Interviewer: The starting design is a nanobody against a DUF2750 domain-containing protein from Geodermatophilus sp. TF02-6.

The target sequence, possibly a single domain, is: MHQGPQRRSPVPQERLWRQVAAQRGLWGWGDADGVVPWSDDEGREAVPLWTSPEPAEAESRAGAEPGEAPVFLDLDTLLDAVGDWLAAGVTLATLRSEDGRRLPVPLGPS

The starting nanobody is: QVQLVESGGGLVQAGGSLRLSCAASGSISDIIFLGWYRQAPGKQRELVAAIFIGILLMYADSVKGRFTLSRDNAKNTVYLQMNSLKPEDTAVYYCNVYDENDYWGQGTQVTVSS

Structure prediction before any mutation:
């Protein structure tokens, strides 16, 4: 019997993180200057992130400004961007899960 | 290229605390994914806590507010601080690191008695 975890059939959350690690980055919505946070009805800000550009487009196009599009943020860009977001007081991202729900993801140390 | 050695498991009463450690043989500062999984007998493994390159922290809903993932780059070690432990936290806990390859520790048993 195996002692460790099975590697043949990842669980749903594992597939999400393995996809992100394999593609070495995440998609956001924005322009050449970067991605922008979304605000909820209470003014709380979070950066929306996706594992692929299609859902980013589907969720963001209706309210988009000219020149906005899906933006791929590679690992180095993500690290720099988190620094900027934290400096601006944005401490939360959301990531669309495999089942379509948005997962709140704290940025940096919590 | 990375070897992982887990420690810190054991028997603890409900409400107690444990800190798991995962010591890496190489630098962990460039690792894409660091995480802890657990697997109880007869169940699928589940992701407990993860850091994606130090910027995205994720916790399972069942441990949120009770468990804290951290790292000490000087010691090449990842920690899982587990507070307010419950019997349902009983499992073998595995450290996982992903870069181009998967690296897994051997697992450390955590048993929470009521």
């Amino acid at each position: 019997m195996h002692q460790g975890p099975q590697r043949r059939s990842p669980v749903p959350q594992e597939r999400l993180w393995r996809q992100v690690a394999a593609q070495r980055g995440l998609w956001g919505w924005g322009d050449a200057d970067g991605v922008v946070p979304w605000s909820d009805d209470e003014g709380r800000e979070a950066v929306p992130l996706w594992t692929s550009p299609e859902p980013a487009e589907a969720e963001s196009r209706a309210g988009a400004e000219p020149g906005e599009a899906p933006v791929f943020l590679d690992l180095d860009t993500l690290l720099d961007a988190v620094g900027d977001w934290l400096a601006a007081g944005v401490t939360l991202a959301t990531l669309r899960s495999e089942d379509g729900r948005r997962l709140p993801v704290p940025l940096g140390p919590s | 290229q990375v070897q992982l050695v887990e420690s810190g498991g054991g028997l603890v009463q409900a409400g107690g605390s444990l800190r798991l450690s995962c010591a890496a043989s190489g630098s962990i500062s460039d690792i894409i994914f660091l995480g802890w999984y657990r697997q109880a007998p007869g169940k699928q493994r589940e992701l407990v806590a993860a850091i994606f390159i130090g910027i995205l922290l994720m916790y399972a809903d069942s441990v949120k507010g009770r468990f804290t993932l951290s790292r000490d780059n000087a010691k090449n070690t990842v920690y899982l601080q587990m507070n307010s432990l419950k019997p349902e936290d009983t499992a073998v806990y595995y450290c996982n690191v992903y870069d181009e390859n998967d690296y897994w520790g051997q697992g450390t048993q955590v048993t929470v008695s009521s």

How does it sit?

Designer: It has no reliably predicted position on the target. All structures and binding outcomes here come from computation, and none is measured. Numbering runs sequentially along each chain, without an antibody scheme.

Interviewer: The first step is p.Gly54Leu in the binder's CDR2, where no contacts can be assigned.

Designer: It is predicted to be neutral. The placement stays uncertain, and glycine remains.

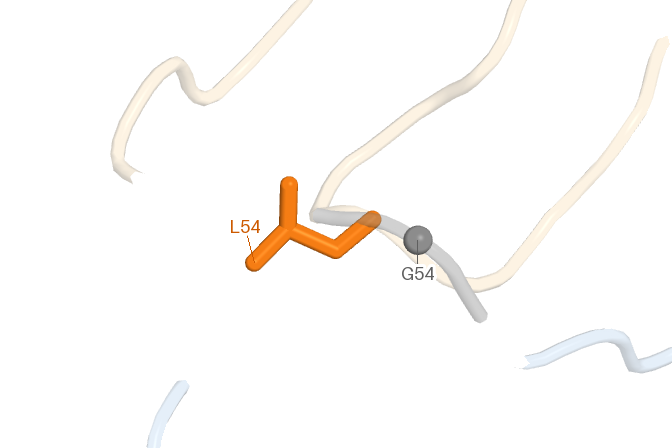
The p.Gly54Leu swap, with no target residue near enough to draw; close-ups show old side chains in gray, new ones in orange and target residues in blue. These views use one predicted model apiece and draw its polar contacts as dashes; the text follows the consensus of the predictions, so the two can differ.

Interviewer: What about p.Leu57Phe, another CDR2 residue without known partners?

Designer: The score hardly moves. The ring rests against the target's Gly108 and Pro109, but brings no predicted advantage and is not kept.

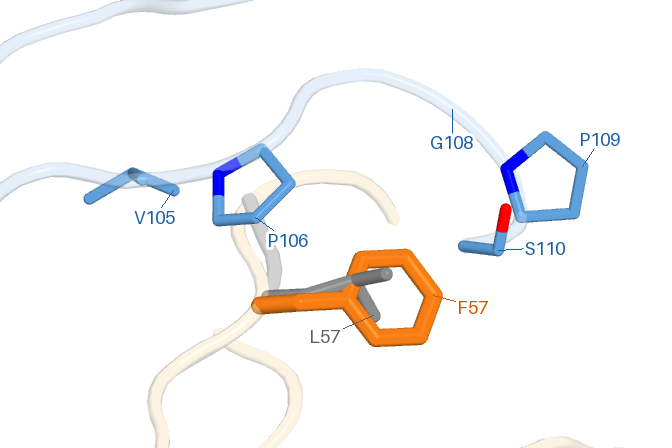
The p.Leu57Phe swap with target Pro106, Gly108 and Pro109.

Interviewer: And p.Asp102Lys, reversing a CDR3 charge that has no assigned partner?

Designer: That is predicted to be deleterious. The negative charge may matter, though without a dependable pose no contact explains why.

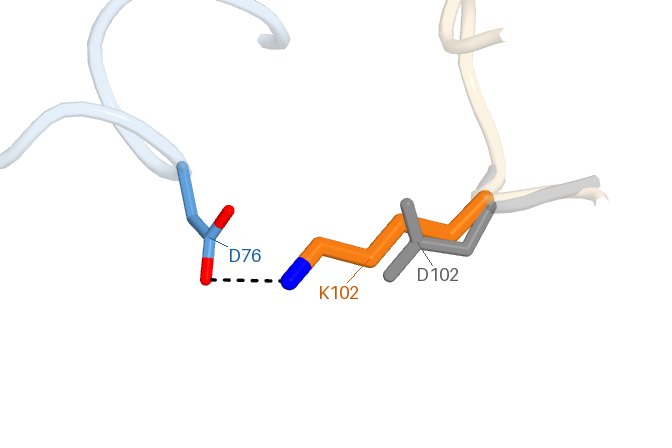
The p.Asp102Lys swap with target Asp76, the old binder overlaid on the new pose.

Interviewer: Next is p.Leu57His/p.Asp102Gln, at those same two positions.

Designer: The pair is inferior by the score. The pose remains unresolved, and neither swap can be blamed alone.

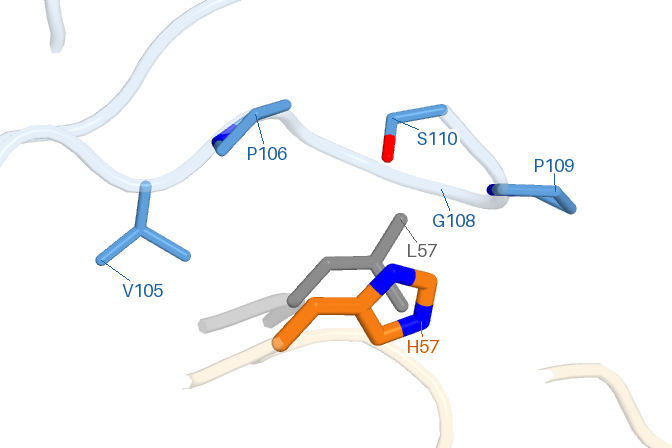
The p.Leu57His swap with target Pro106, Gly108 and Pro109.

Interviewer: How about p.Asn96Gln, lengthening a CDR3 amide with no established contacts?

Designer: It is predicted to be neutral. Glutamine reaches the target's Trp17 to no evident benefit, so the starting design stands.

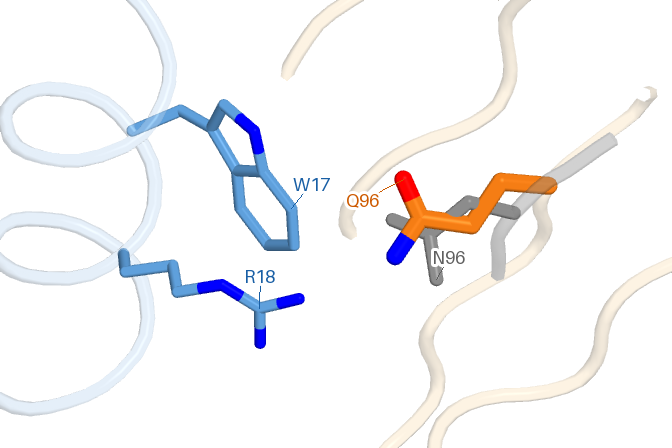
The p.Asn96Gln swap with target Trp17 and Arg18.

Interviewer: Take p.Ile53Leu/p.Ile55Val, at two CDR2 isoleucines not yet placed on the target.

Designer: The modelled interface improves, making this the best design so far. Leu53 nestles against the target's Val20, Gly25, Leu26, Leu75 and Leu78. Val55 meets its Leu78, Leu79 and Val82, and forms a main-chain hydrogen bond with Gly108. The new shapes probably fit this hydrophobic patch better, though the credit belongs to the pair.

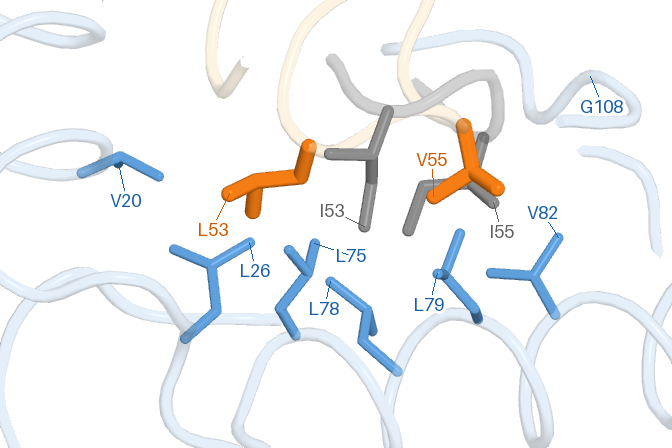
The p.Ile53Leu/p.Ile55Val swaps with target Val20, Leu26, Leu75, Leu78, Leu79 and Val82.

Interviewer: In that design, Asp102 forms a salt bridge with the target's Arg18. What does p.Asp102Gln do alone?

Designer: It is predicted to impair binding severely, and the pose becomes uncertain. An uncharged amide cannot replace that ionic pairing. Every design lacking this aspartate has fared worse, which suggests the charge matters.

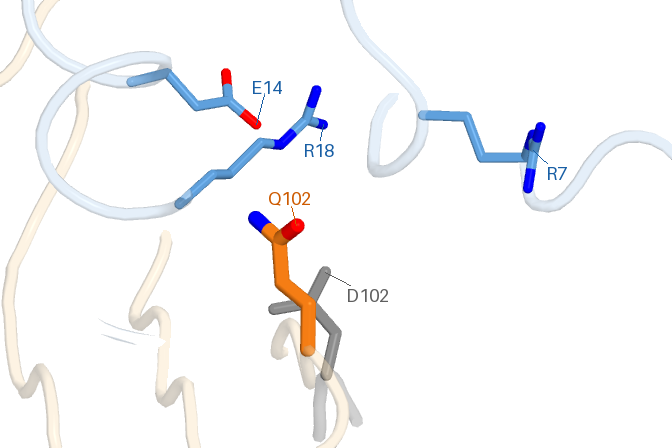
The p.Asp102Gln swap with target Arg7, Glu14 and Arg18.

Interviewer: CDR2's Leu56 lies against the target's Val105. What of p.Leu56Tyr?

Designer: The modelled interface deteriorates, leaving no clear placement. A rigid ring with a polar tip may be awkward beside that valine.

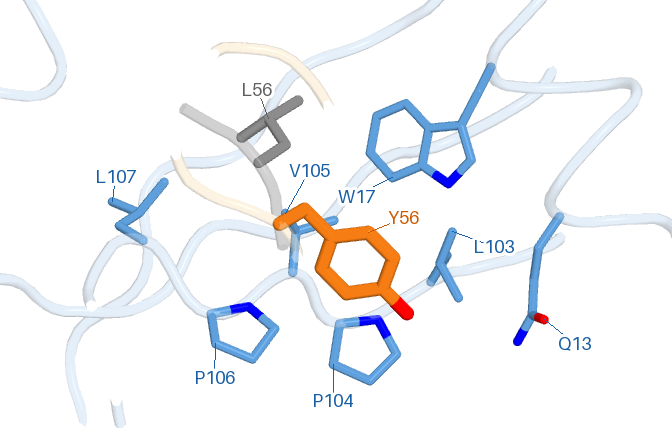
The p.Leu56Tyr swap with target Trp17, Val105 and Pro106.

Interviewer: Then p.Val55Leu, where valine touches target Leu78, Leu79 and Val82 and bonds to Gly108.

Designer: It is far inferior by the score, with no trustworthy pose. Leucine is also hydrophobic, so its extra length is the likelier problem.

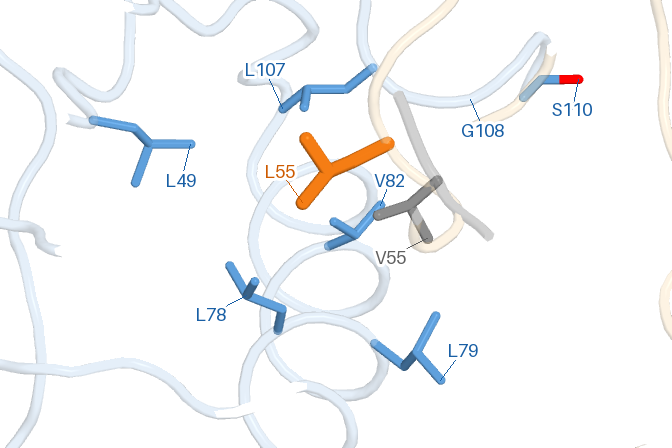
The p.Val55Leu swap with target Leu78, Leu79, Val82 and Gly108.

Interviewer: Leu57 touches the target's Pro106 and Gly108, pairing backbones with Pro106. How does p.Leu57Asn fare?

Designer: It is predicted to be neutral, so leucine stays. Asparagine preserves the pairing and adds hydrogen bonds to the target's Ser110 and the backbone of Pro106 and Gly108. Binder Arg45 also bonds to the backbone of target Arg7. The new bonds may merely replace bonds to water.

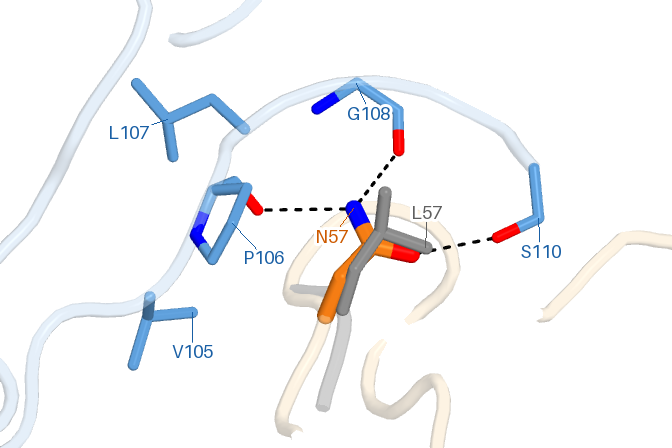
The p.Leu57Asn swap with target Pro106, Gly108 and Ser110.

Interviewer: In CDR1, Ile32 leans on the target's Ala21 and Arg24. What happens with p.Ile32Pro?

Designer: The modelled interface improves greatly, and this becomes the best design so far. Proline keeps both partners, while the backbone of binder Asp30 gains a hydrogen bond to Arg24. Proline may hold the loop in a suitable shape. The gain comes despite Asp30 approaching the target's similarly charged Asp76, and binder Phe33, Phe52 and Leu53 losing some packing.

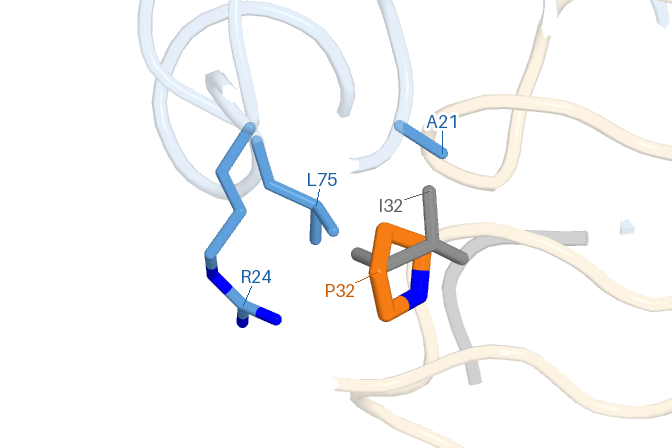
The p.Ile32Pro swap with target Ala21, Arg24 and Leu75.

Interviewer: Here Val55 touches target Leu79 and Val82 and still bonds to Gly108. What does p.Val55Leu do in this setting?

Designer: Again it is predicted to be strongly deleterious. Leucine retains only Val82 and loses the backbone bond, plausibly because its length pushes the main chains apart.

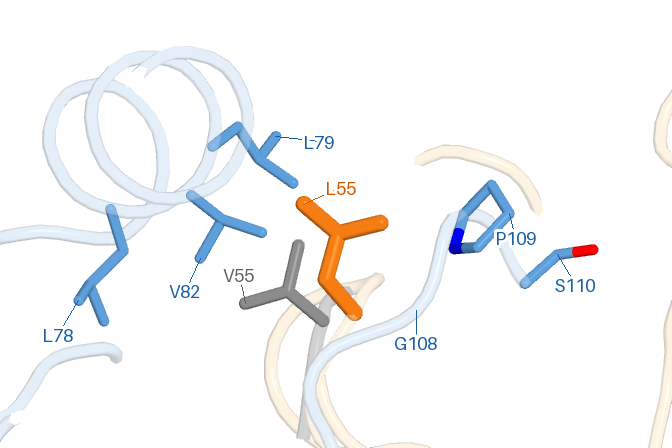
The p.Val55Leu swap with target Leu79, Val82 and Gly108.

Interviewer: CDR3's Asp99 makes a salt bridge with the target's Arg24. What about p.Asp99Gln?

Designer: It is predicted to impair binding. Glutamine finds no lasting partner, and the binder's Asp30 also loses its bond to Arg24. The charge seems to help secure both loops around that arginine.

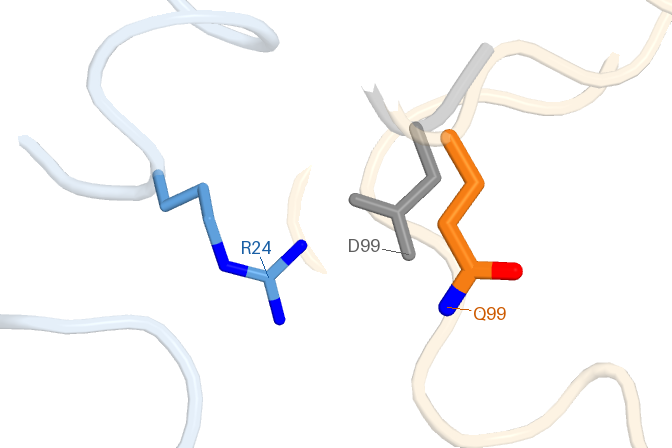
The p.Asp99Gln swap with target Arg24.

Interviewer: Consider p.Pro32Glu, where proline contacts the target's Ala21 and Arg24.

Designer: It is inferior by the score. Glutamate keeps those contacts and adds a salt bridge to Arg24, but Asp30's backbone bond disappears. That bond is absent with isoleucine too, so loop shape appears to count for more than charge here.

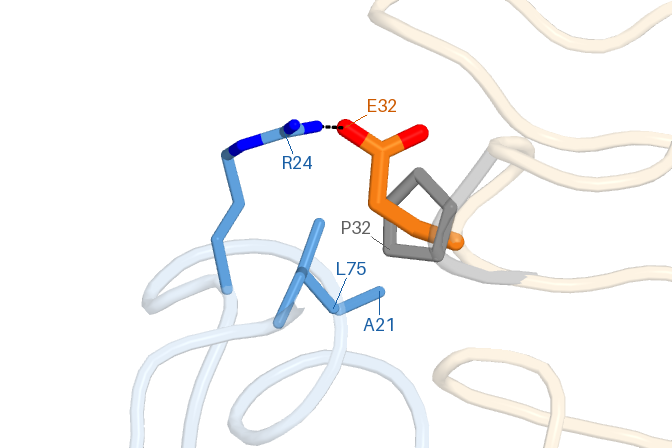
The p.Pro32Glu swap with target Ala21, Arg24 and Leu75.

Interviewer: CDR2's Phe52 rests on the target's Trp17. And p.Phe52Val?

Designer: It is predicted to be highly beneficial, and is carried forward. Valine touches the target's Trp17, Val20 and Ala21, while binder Phe33 now settles against Trp17, Arg18 and Ala21. Removing the bulky ring probably lets both loops sit closer to that helix.

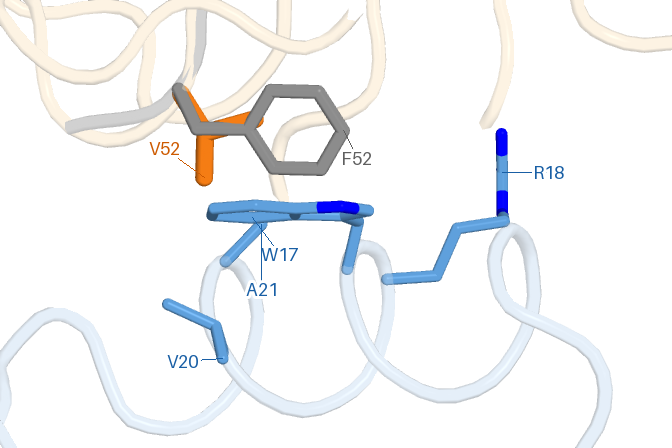
The p.Phe52Val swap with target Trp17, Arg18, Val20 and Ala21.

Interviewer: With Phe33 covering those target residues, what does p.Phe33Asp do?

Designer: The modelled interface deteriorates sharply. Aspartate still touches Trp17 and Ala21, but loses Arg18 despite their opposite charges. Binder Pro32 leaves Ala21, and Asp30 loses its bond to Arg24. This spot apparently needs a broad nonpolar surface.

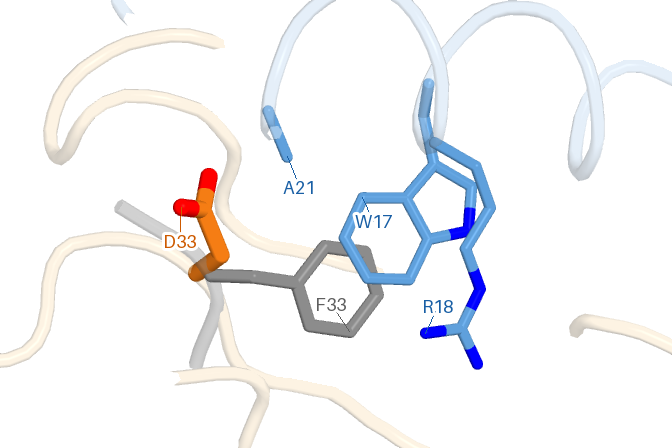
The p.Phe33Asp swap with target Trp17, Arg18 and Ala21.

Interviewer: Now p.Val55Asp/p.Tyr98Phe. Val55 touches target Leu78, Leu79 and Val82 and bonds to Gly108, while CDR3's Tyr98 lies on target Arg18 and Ala21.

Designer: Together they are predicted to be neutral, and are not kept. Asp55 loses both leucines but retains Val82 and the backbone bond, and Phe98 adds the target's Ala22. Shortness may matter more than hydrophobicity at position 55, though one swap could be offsetting the other.

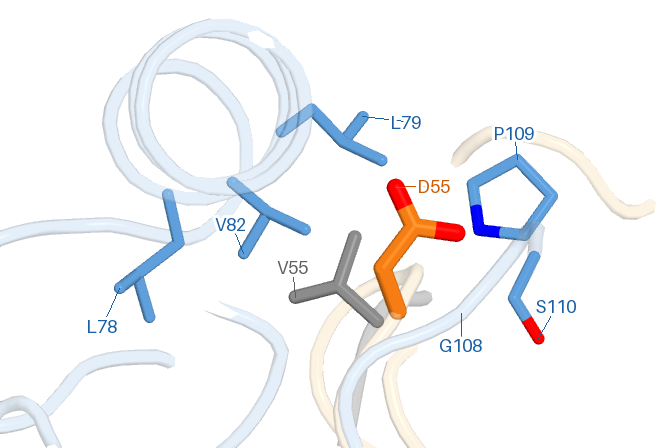
The p.Val55Asp swap with target Leu78, Leu79, Val82 and Gly108.

Interviewer: Which design is best overall?

Designer: The one carrying p.Ile32Pro/p.Phe52Val/p.Ile53Leu/p.Ile55Val. It is far superior to the start by the score, with a confidently modelled interface.

Its sequence is: QVQLVESGGGLVQAGGSLRLSCAASGSISDIPFLGWYRQAPGKQRELVAAIVLGVLLMYADSVKGRFTLSRDNAKNTVYLQMNSLKPEDTAVYYCNVYDENDYWGQGTQVTVSS

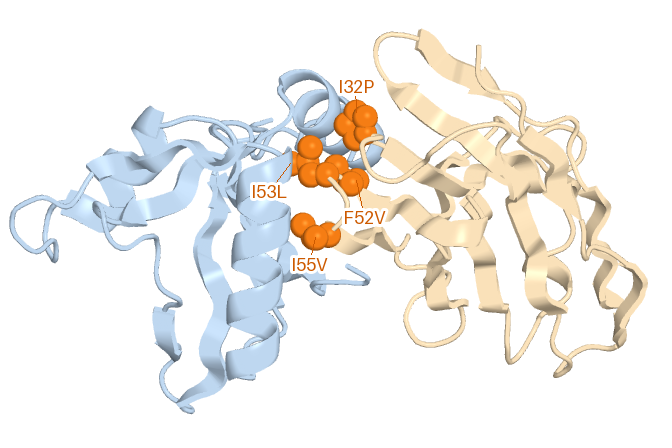
The final complex, with the target pale blue, the binder pale orange and side chains that differ from the start as orange spheres.

Interviewer: So what does this target want from a binder?

Designer: The predictions favor a close nonpolar fit, flanked by acidic residues. Against the target helix bearing Trp17 and Ala21, they favor a ring at binder position 33, a small valine at 52, and proline at 32, probably for loop shape. Leu53 and a short side chain at 55 suit the patch around target Leu78 and Val82, with Leu56 beside Val105. Binder positions 55 and 57 pair backbones with target Gly108 and Pro106, and the side chain at 57 seems tolerant.

Binder Asp99 and Asp102 answer the target's Arg24 and Arg18. Binder Asn96, Tyr98 and framework Tyr37 also meet Arg18, though their importance is less clear.

The predictions argue against removing either of those acidic charges, placing acids at 32 or 33, or adding bulk with phenylalanine at 52, leucine at 55 or tyrosine at 56.